Side-chain swaps in a minibinder against TusB

The surface this binder covered on TusB, a sulfurtransferase complex subunit from Gammaproteobacteria, was a largely hydrophobic patch where a helix lies beside beta strands, with charged and polar residues around the rim. All the structures and outcomes here were predicted by a model, and none came from an experiment.

Target sequence: MSTTLHILFSAELPPALARLWSPGDSLLLAGAAVTLALRARPDGGQPATALPAPVFALAADVQARGLGERWPAGTPLLEAEDWVRLVTRHDKSLSWS

Starting binder, 65 residues: MNEYKDFLRRFFSAMKRLFKDDEEAQELVEELEEMLENVPDSEESYDYVFRKAIKVAKKALERQQ

Folding the sequences together gives this model.
Amino acid sequence: MSTTLHILFSAELPPALARLWSPGDSLLLAGAAVTLALRARPDGGQPATALPAPVFALAADVQARGLGERWPAGTPLLEAEDWVRLVTRHDKSLSWS
Amino acid sequence: MNEYKDFLRRFFSAMKRLFKDDEEAQELVEELEEMLENVPDSEESYDYVFRKAIKVAKKALERQQ
Repeated sequence: MSTTLHILFSAELPPALARLWSPGDSLLLAGAAVTLALRARPDGGQPATALPAPVFALAADVQARGLGERWPAGTPLLEAEDWVRLVTRHDKSLSWS
Repeated sequence: MNEYKDFLRRFFSAMKRLFKDDEEAQELVEELEEMLENVPDSEESYDYVFRKAIKVAKKALERQQ
């Protein structure tokens, strides 16, 4: 079974991503997609969208949007070198715009 | 706008920092950077560049062992 790193660039979670998800896969939130980690808990209501796990986000994109103070503790932030290593730890990557 | 292309530019910058002592990796990343700026603006083109970048990164990490 091959593992896929799913890289999401938009603030919408594609339904096809869940259909293609397999054990050992990971989700990386980049660009505008980092806001998805906040939609589950914006005001204490029910989560709007559940994300598959594990999920990571690019620290630079979070900081560029001013989200650092609001960032949930359960979603790790990756620095640039960390994401290169993450990519190489998966058999393939699939990008979603 | 073009988040995928911007991601690749940043990925290459990260590779150059991570592999700063690897002359072969530096040369290959510079070739990939040039390729990125010359490919059509399409997801297929960026996927191609990314796949090549991943191979370079895997080989460079193996050399660090």

The binder made contact through its first and third helices. Its F7, F11 and F50 covered the patch formed by target I7, F9, L58, W83, V84 and V87, while its R10 paired with target D61. Each step was made on the running best, initially this starting design, and compared with it. Swaps always refer to binder residues.

Step 1 tried L18->I with F50->M, and predicted binding worsened. I18 kept target E81 and V84 but lost R85, and the salt bridge from binder R17 to target E81 disappeared. M50 held target V87 without reaching I7 or S93 as the ring had. Thinner coverage at either site could have been responsible, and neither swap was kept.

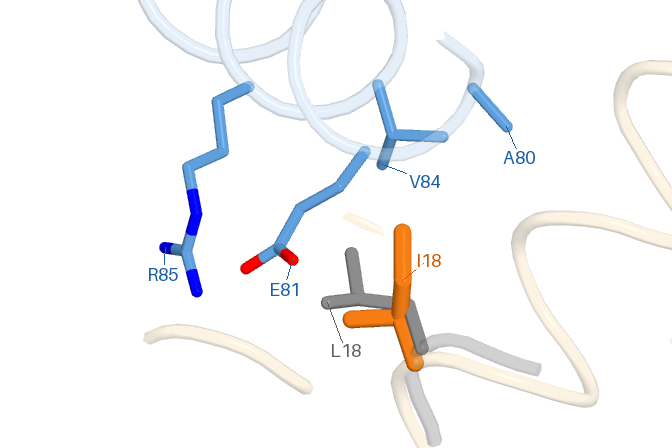
L18->I beside target A80, E81, V84 and R85, with the old side chain gray, the new one orange and target residues blue. Only one of the repeated predictions is pictured each time, with dashes for its possible hydrogen bonds; some don't hold up in repeat predictions, and the text doesn't count them.

With Y4->R and F7->Y in step 2, the binder was expected to bind more tightly. Y7 stayed against target F9, L58 and W83, exchanged I7 for A30, and hydrogen-bonded to D61 and the G31 backbone. Tyrosine plausibly suited a hydrophobic site with polar partners at its edge. R4 kept target F9 but lost S95. The pair became the running best.

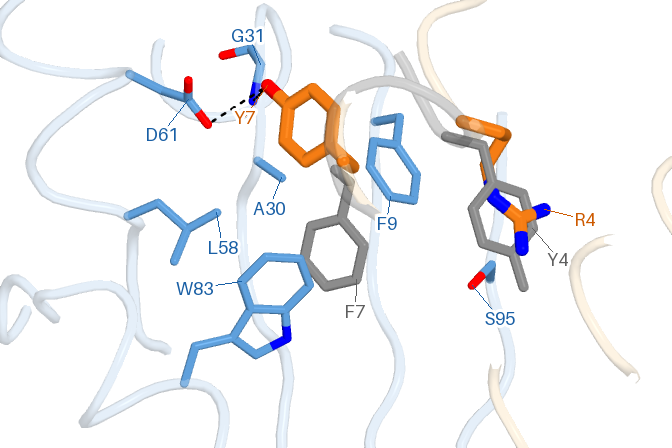
F7->Y and Y4->R among target F9, G31, D61, W83 and S95.

Step 3 brought F11->V and A57->I, and the modelled hold was much looser. F11 had spanned target W83, V84 and V87, whereas valine reached only W83. I57 pressed against target V84 and T88, which alanine had only grazed. The binder shifted and its Y7 lost its hydrogen bonds, perhaps because a hollow opened in one place while bulk was added in another.

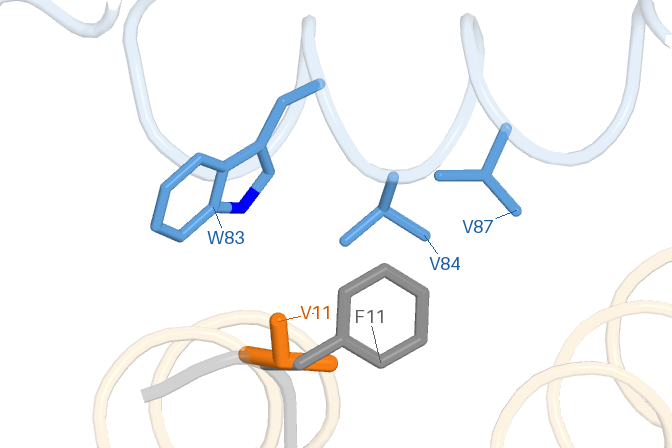
F11->V facing target W83, V84 and V87.

In step 4, the A57->Q variant's computed affinity fell sharply. Glutamine met target T88 and hydrogen-bonded to the V84 backbone, but binder K58 came off target T88 and binder Y7 off target A30. The likely reading is that there was too little room for a long side chain, even one that made a new bond.

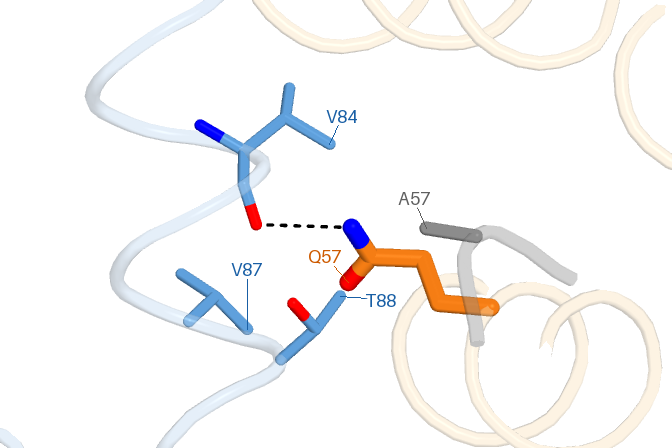
A57->Q near target V84, V87 and T88.

According to the model, Y7->H with A14->W in step 5 likely diminished binding a great deal. Histidine retained target F9 and W83 but lost A30, L58 and the hydrogen bonds to G31 and D61. W14, for all its size, touched only target A80, as alanine had. An underfilled site at 7, crowding at 14, or both could explain the drop.

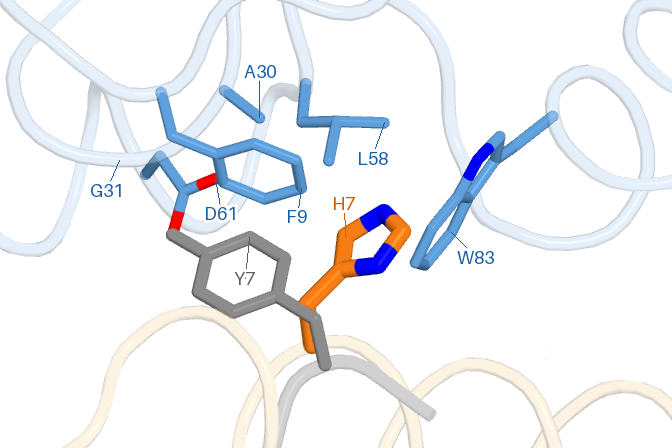
Y7->H among target F9, A30, L58, D61 and W83.

With Y7->V and M15->R applied in step 6, predicted binding was greatly reduced. Valine touched target F9, A30 and W83 but neither reached L58 nor replaced the hydrogen bonds. R15 lay against target V84 as methionine had, bringing a charge near a nonpolar surface. Binder F50 also moved from target V87 and S93 to W83, and new polar contacts at the rim apparently did not compensate.

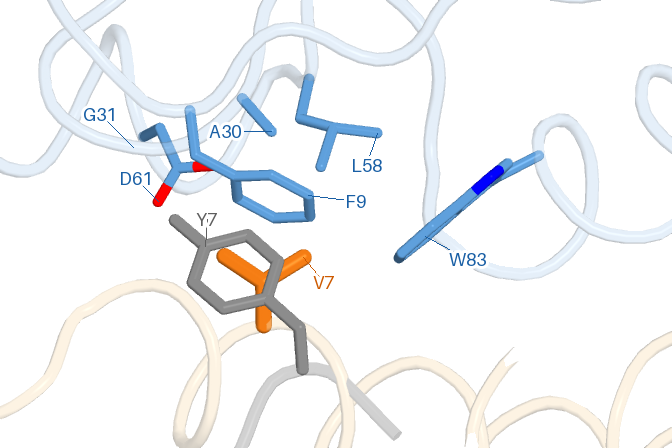
Y7->V among target F9, A30, L58, D61 and W83.

Step 7 concerned F11->Q alone, and modelled binding worsened severely. Like valine earlier, glutamine kept target W83 and lost V84 and V87. Binder Y7 also traded its hydrogen bonds to target G31 and D61 for one to W83. This isolated swap suggested that position 11 needed a large hydrophobic side chain lying across the target helix.

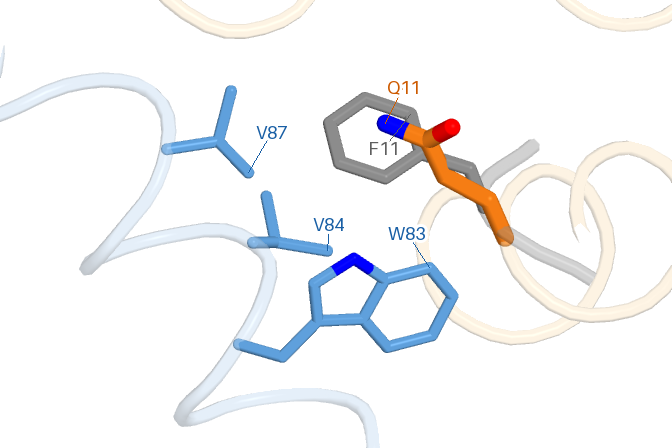
F11->Q facing target W83, V84 and V87.

With A57->R and L61->V in step 8, the binder was expected to bind far less tightly. R57 leaned on target V84 and hydrogen-bonded to T88, and V61 kept the leucine's contact with T88. Binder K58 lost that same threonine, as it had with glutamine at 57. Crowding again seemed plausible, though a cost from V61 could not be excluded. The step 2 design remained the running best.

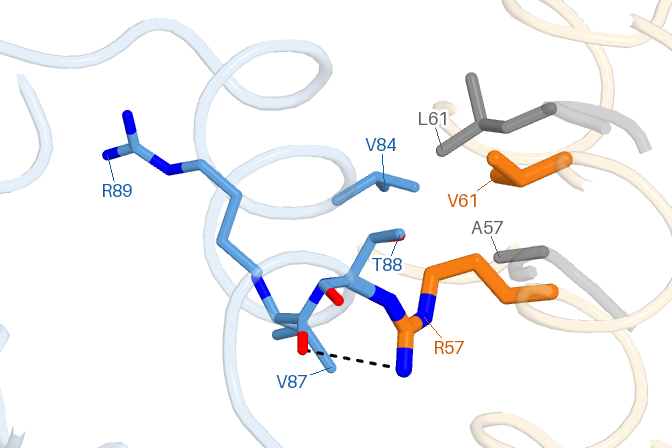
A57->R and L61->V along target V84, V87, T88 and R89.

Step 9 made the reversion R4->Y, and the predicted hold was tighter. Tyrosine lay against target F9 and regained its hydrogen bond to S95, a mixed site that seemed to suit a ring with a hydroxyl. Binder Y7 picked up target I7 and bonded to W83 instead of G31 and D61. This new running best differed from the start only by F7->Y, so that swap was a predicted gain by itself, and step 2 had apparently succeeded despite the arginine.

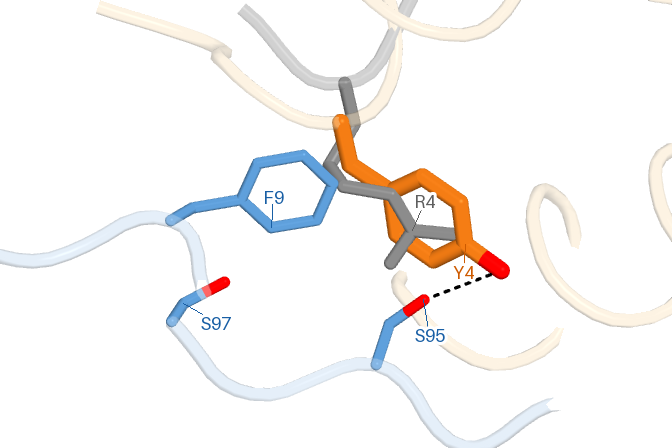
R4->Y beside target F9, S95 and S97.

In step 10, the variant with A14->M and R17->M had much lower computed affinity. M14 still touched only target A80, and M17 made no lasting contact where arginine had brushed that same residue. Binder M15 and F19 both lost target V84. Extra bulk at 14 may have propped the helices apart, although removing the charge at 17 could also have mattered. Both swaps were dropped.

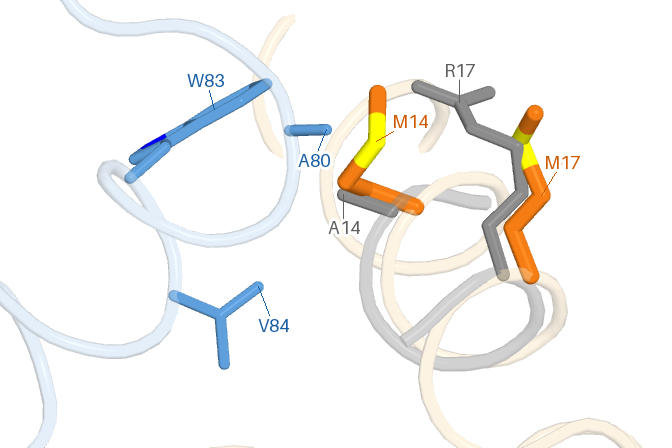
A14->M and R17->M near target A80, W83 and V84.

By the model's account, L18->V with I54->T in step 11 likely enhanced binding. V18 sat against target A80 and E81, where leucine had met E81 and V84, and T54 kept target V87. Binder L61 gained target R85, while binder Y4 lost its hydrogen bond and binder M15 left target V84. These contacts do not clearly explain the gain, and neither swap can be credited alone. Both entered the running best.

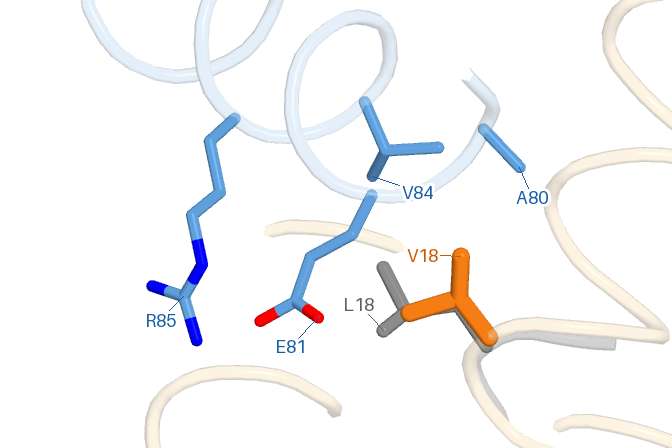
L18->V beside target A80, E81, V84 and R85.

With E3->W and L61->S applied in step 12, binding was predicted to stay about the same. W3 kept target F9 and added S97, while S61 kept target T88 and gave up R85. Binder Y4 came away from target F9 and S95, and binder Y7 turned back toward target G31 and D61. Gains and losses may have cancelled, and the running best stood.

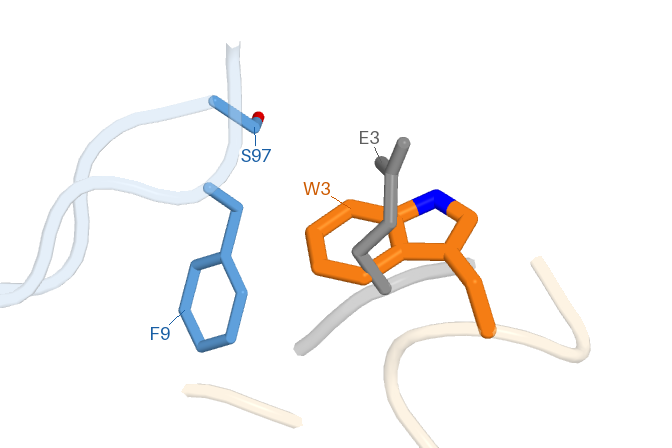
E3->W next to target F9 and S97.

Step 13 paired R10->L with K58->R, and computed binding worsened. R10 had formed a salt bridge with target D61 and rested on W83, whereas leucine touched only A80. R58 kept target T88, reached D91 and hydrogen-bonded to the H90 backbone. The losses at 10 probably outweighed those additions, and the pair was not kept.

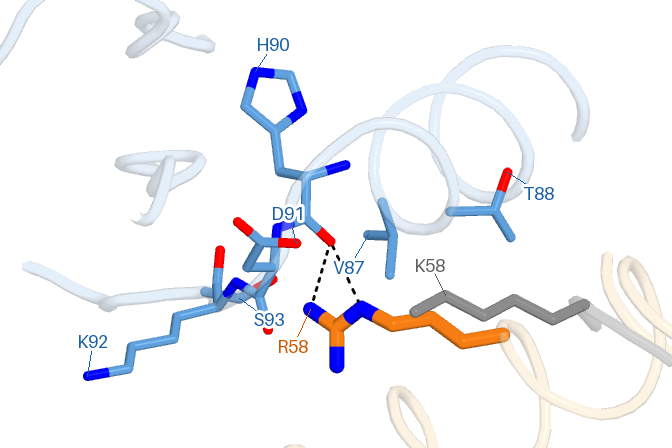
K58->R near target T88, H90 and D91.

With F50->L in step 14, the binder was expected to bind about as tightly as before. Phenylalanine had covered target I7, V87 and S93, while leucine only skimmed V87 and S93. The ring's contacts therefore seemed to contribute less than the structure suggested, at least in this design. With no gain from the swap, F50 stayed.

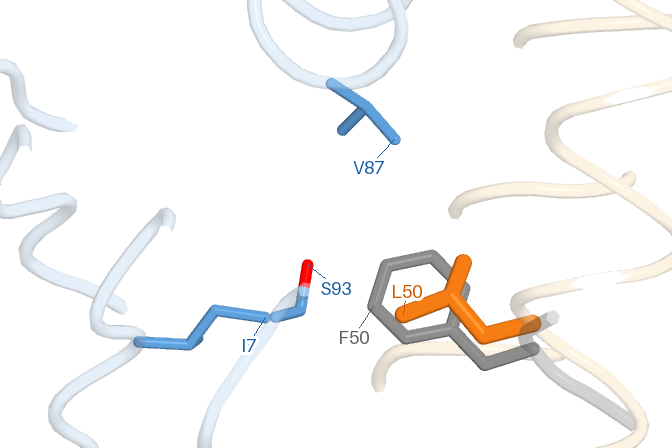
F50->L facing target I7, V87 and S93.

Step 15 introduced R17->Y and F19->L, and the modelled hold was neither clearly tighter nor looser. Y17 settled against target A80, which arginine had hardly reached, while L19 lost the phenylalanine's contact with target V84. Either the changes offset each other or neither mattered much. The running best was unchanged.

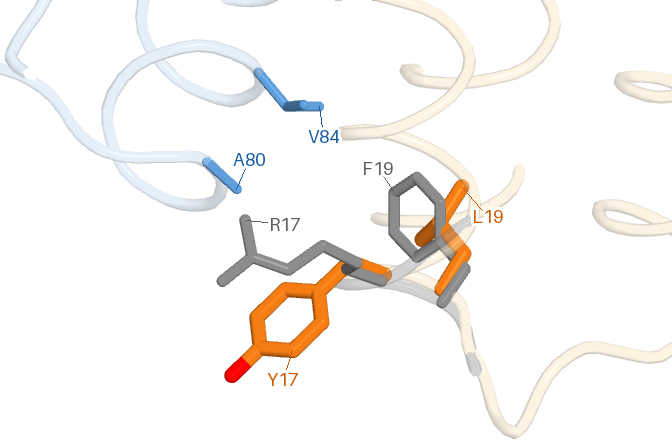
R17->Y and F19->L near target A80 and V84.

In step 16, the variant with R10->E and K58->R had lower predicted affinity. E10 lost target D61 and W83, and put a negative charge where a positive one had complemented the aspartate. R58 hydrogen-bonded to the backbone of target H90 and D91, and the binder shifted on the surface. Again, new bonds at the rim apparently failed to make up for R10.

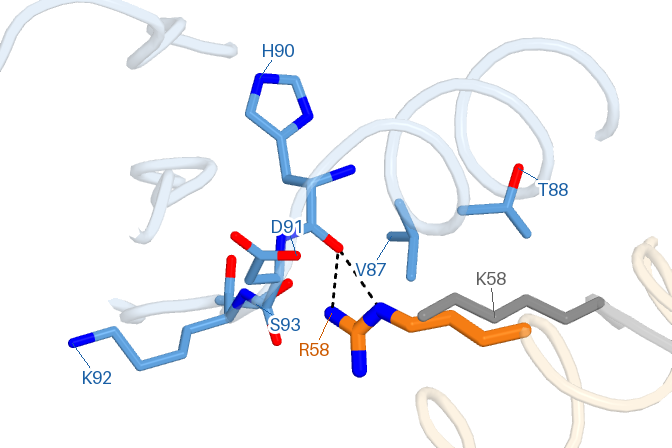
K58->R alongside target T88, H90, D91 and K92.

The model indicated that R10->M with A57->P, in step 17, likely diminished binding. Methionine touched target A80 and W83 but could not form the salt bridge to D61. P57 contacted target V84 and T88, though proline also tends to disturb a helix. Either swap could have carried the cost, and neither went forward.

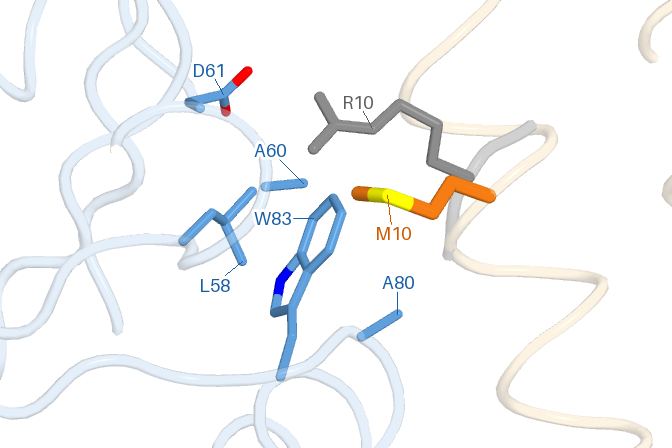
R10->M among target D61, A80 and W83.

With E43->Q applied in step 18, expected binding was roughly maintained. Glutamine hydrogen-bonded to the backbone of target S95, a residue glutamate had only brushed. A bond at the edge of an interface competes with water, which may be why it added so little. The running best kept E43.

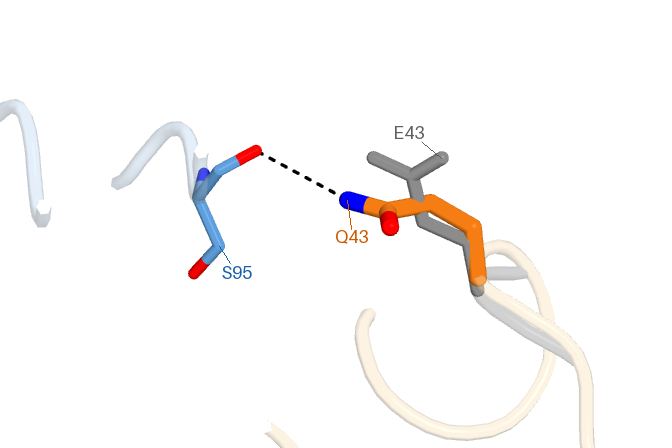
E43->Q next to target S95.

Step 19 tested R10->G alone, and predicted binding worsened. Glycine lost target D61 and W83 and scarcely reached A80. Binder Y7 swung from target I7 toward G31 and D61, and binder Y4 regained its bond to target S95, without making up the difference. This isolated the value of R10, although glycine's poor helix propensity may have contributed. The missing salt bridge was common to every replacement tried there.

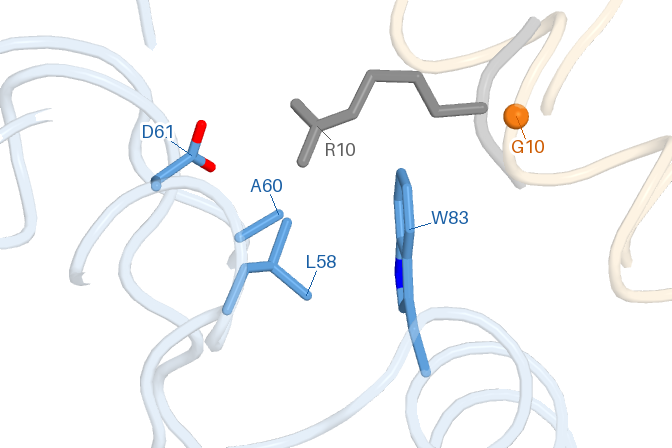
R10->G among target L58, A60, D61 and W83.

The overall best was the step 11 design, which carried F7->Y, L18->V and I54->T. It was predicted to bind far better than the start, and its interface was modelled with confidence.

Final binder: MNEYKDYLRRFFSAMKRVFKDDEEAQELVEELEEMLENVPDSEESYDYVFRKATKVAKKALERQQ

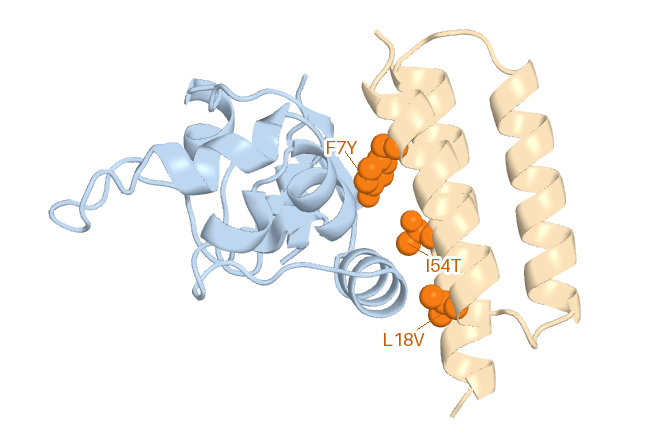
The whole final complex, with the target pale blue, the binder pale orange and the side chains that differ from the start as orange spheres.

Against this target, the predictions favored an interface carried mainly by the binder's first helix. They favored phenylalanine at 11 across target W83, V84 and V87, and tyrosine at 7 against target I7, F9, L58 and W83, with polar partners within reach of its hydroxyl. Tyrosine did better than arginine at 4, beside target F9 and S95, and arginine was preferred at 10, opposite target D61. Valine at 18 and threonine at 54 were favored as a pair, while position 50 tolerated leucine.

The predictions argued against a smaller or polar side chain at 11, giving up the salt bridge at 10, and replacing the small alanine at 57 near target V84 and T88. Designs that shrank position 7 or enlarged position 14 also fared badly, though always with another swap present. Extra hydrogen bonds from positions 43, 57 and 58 never came with a predicted gain, so the model favored keeping the central aromatic side chains seated over adding bonds around them.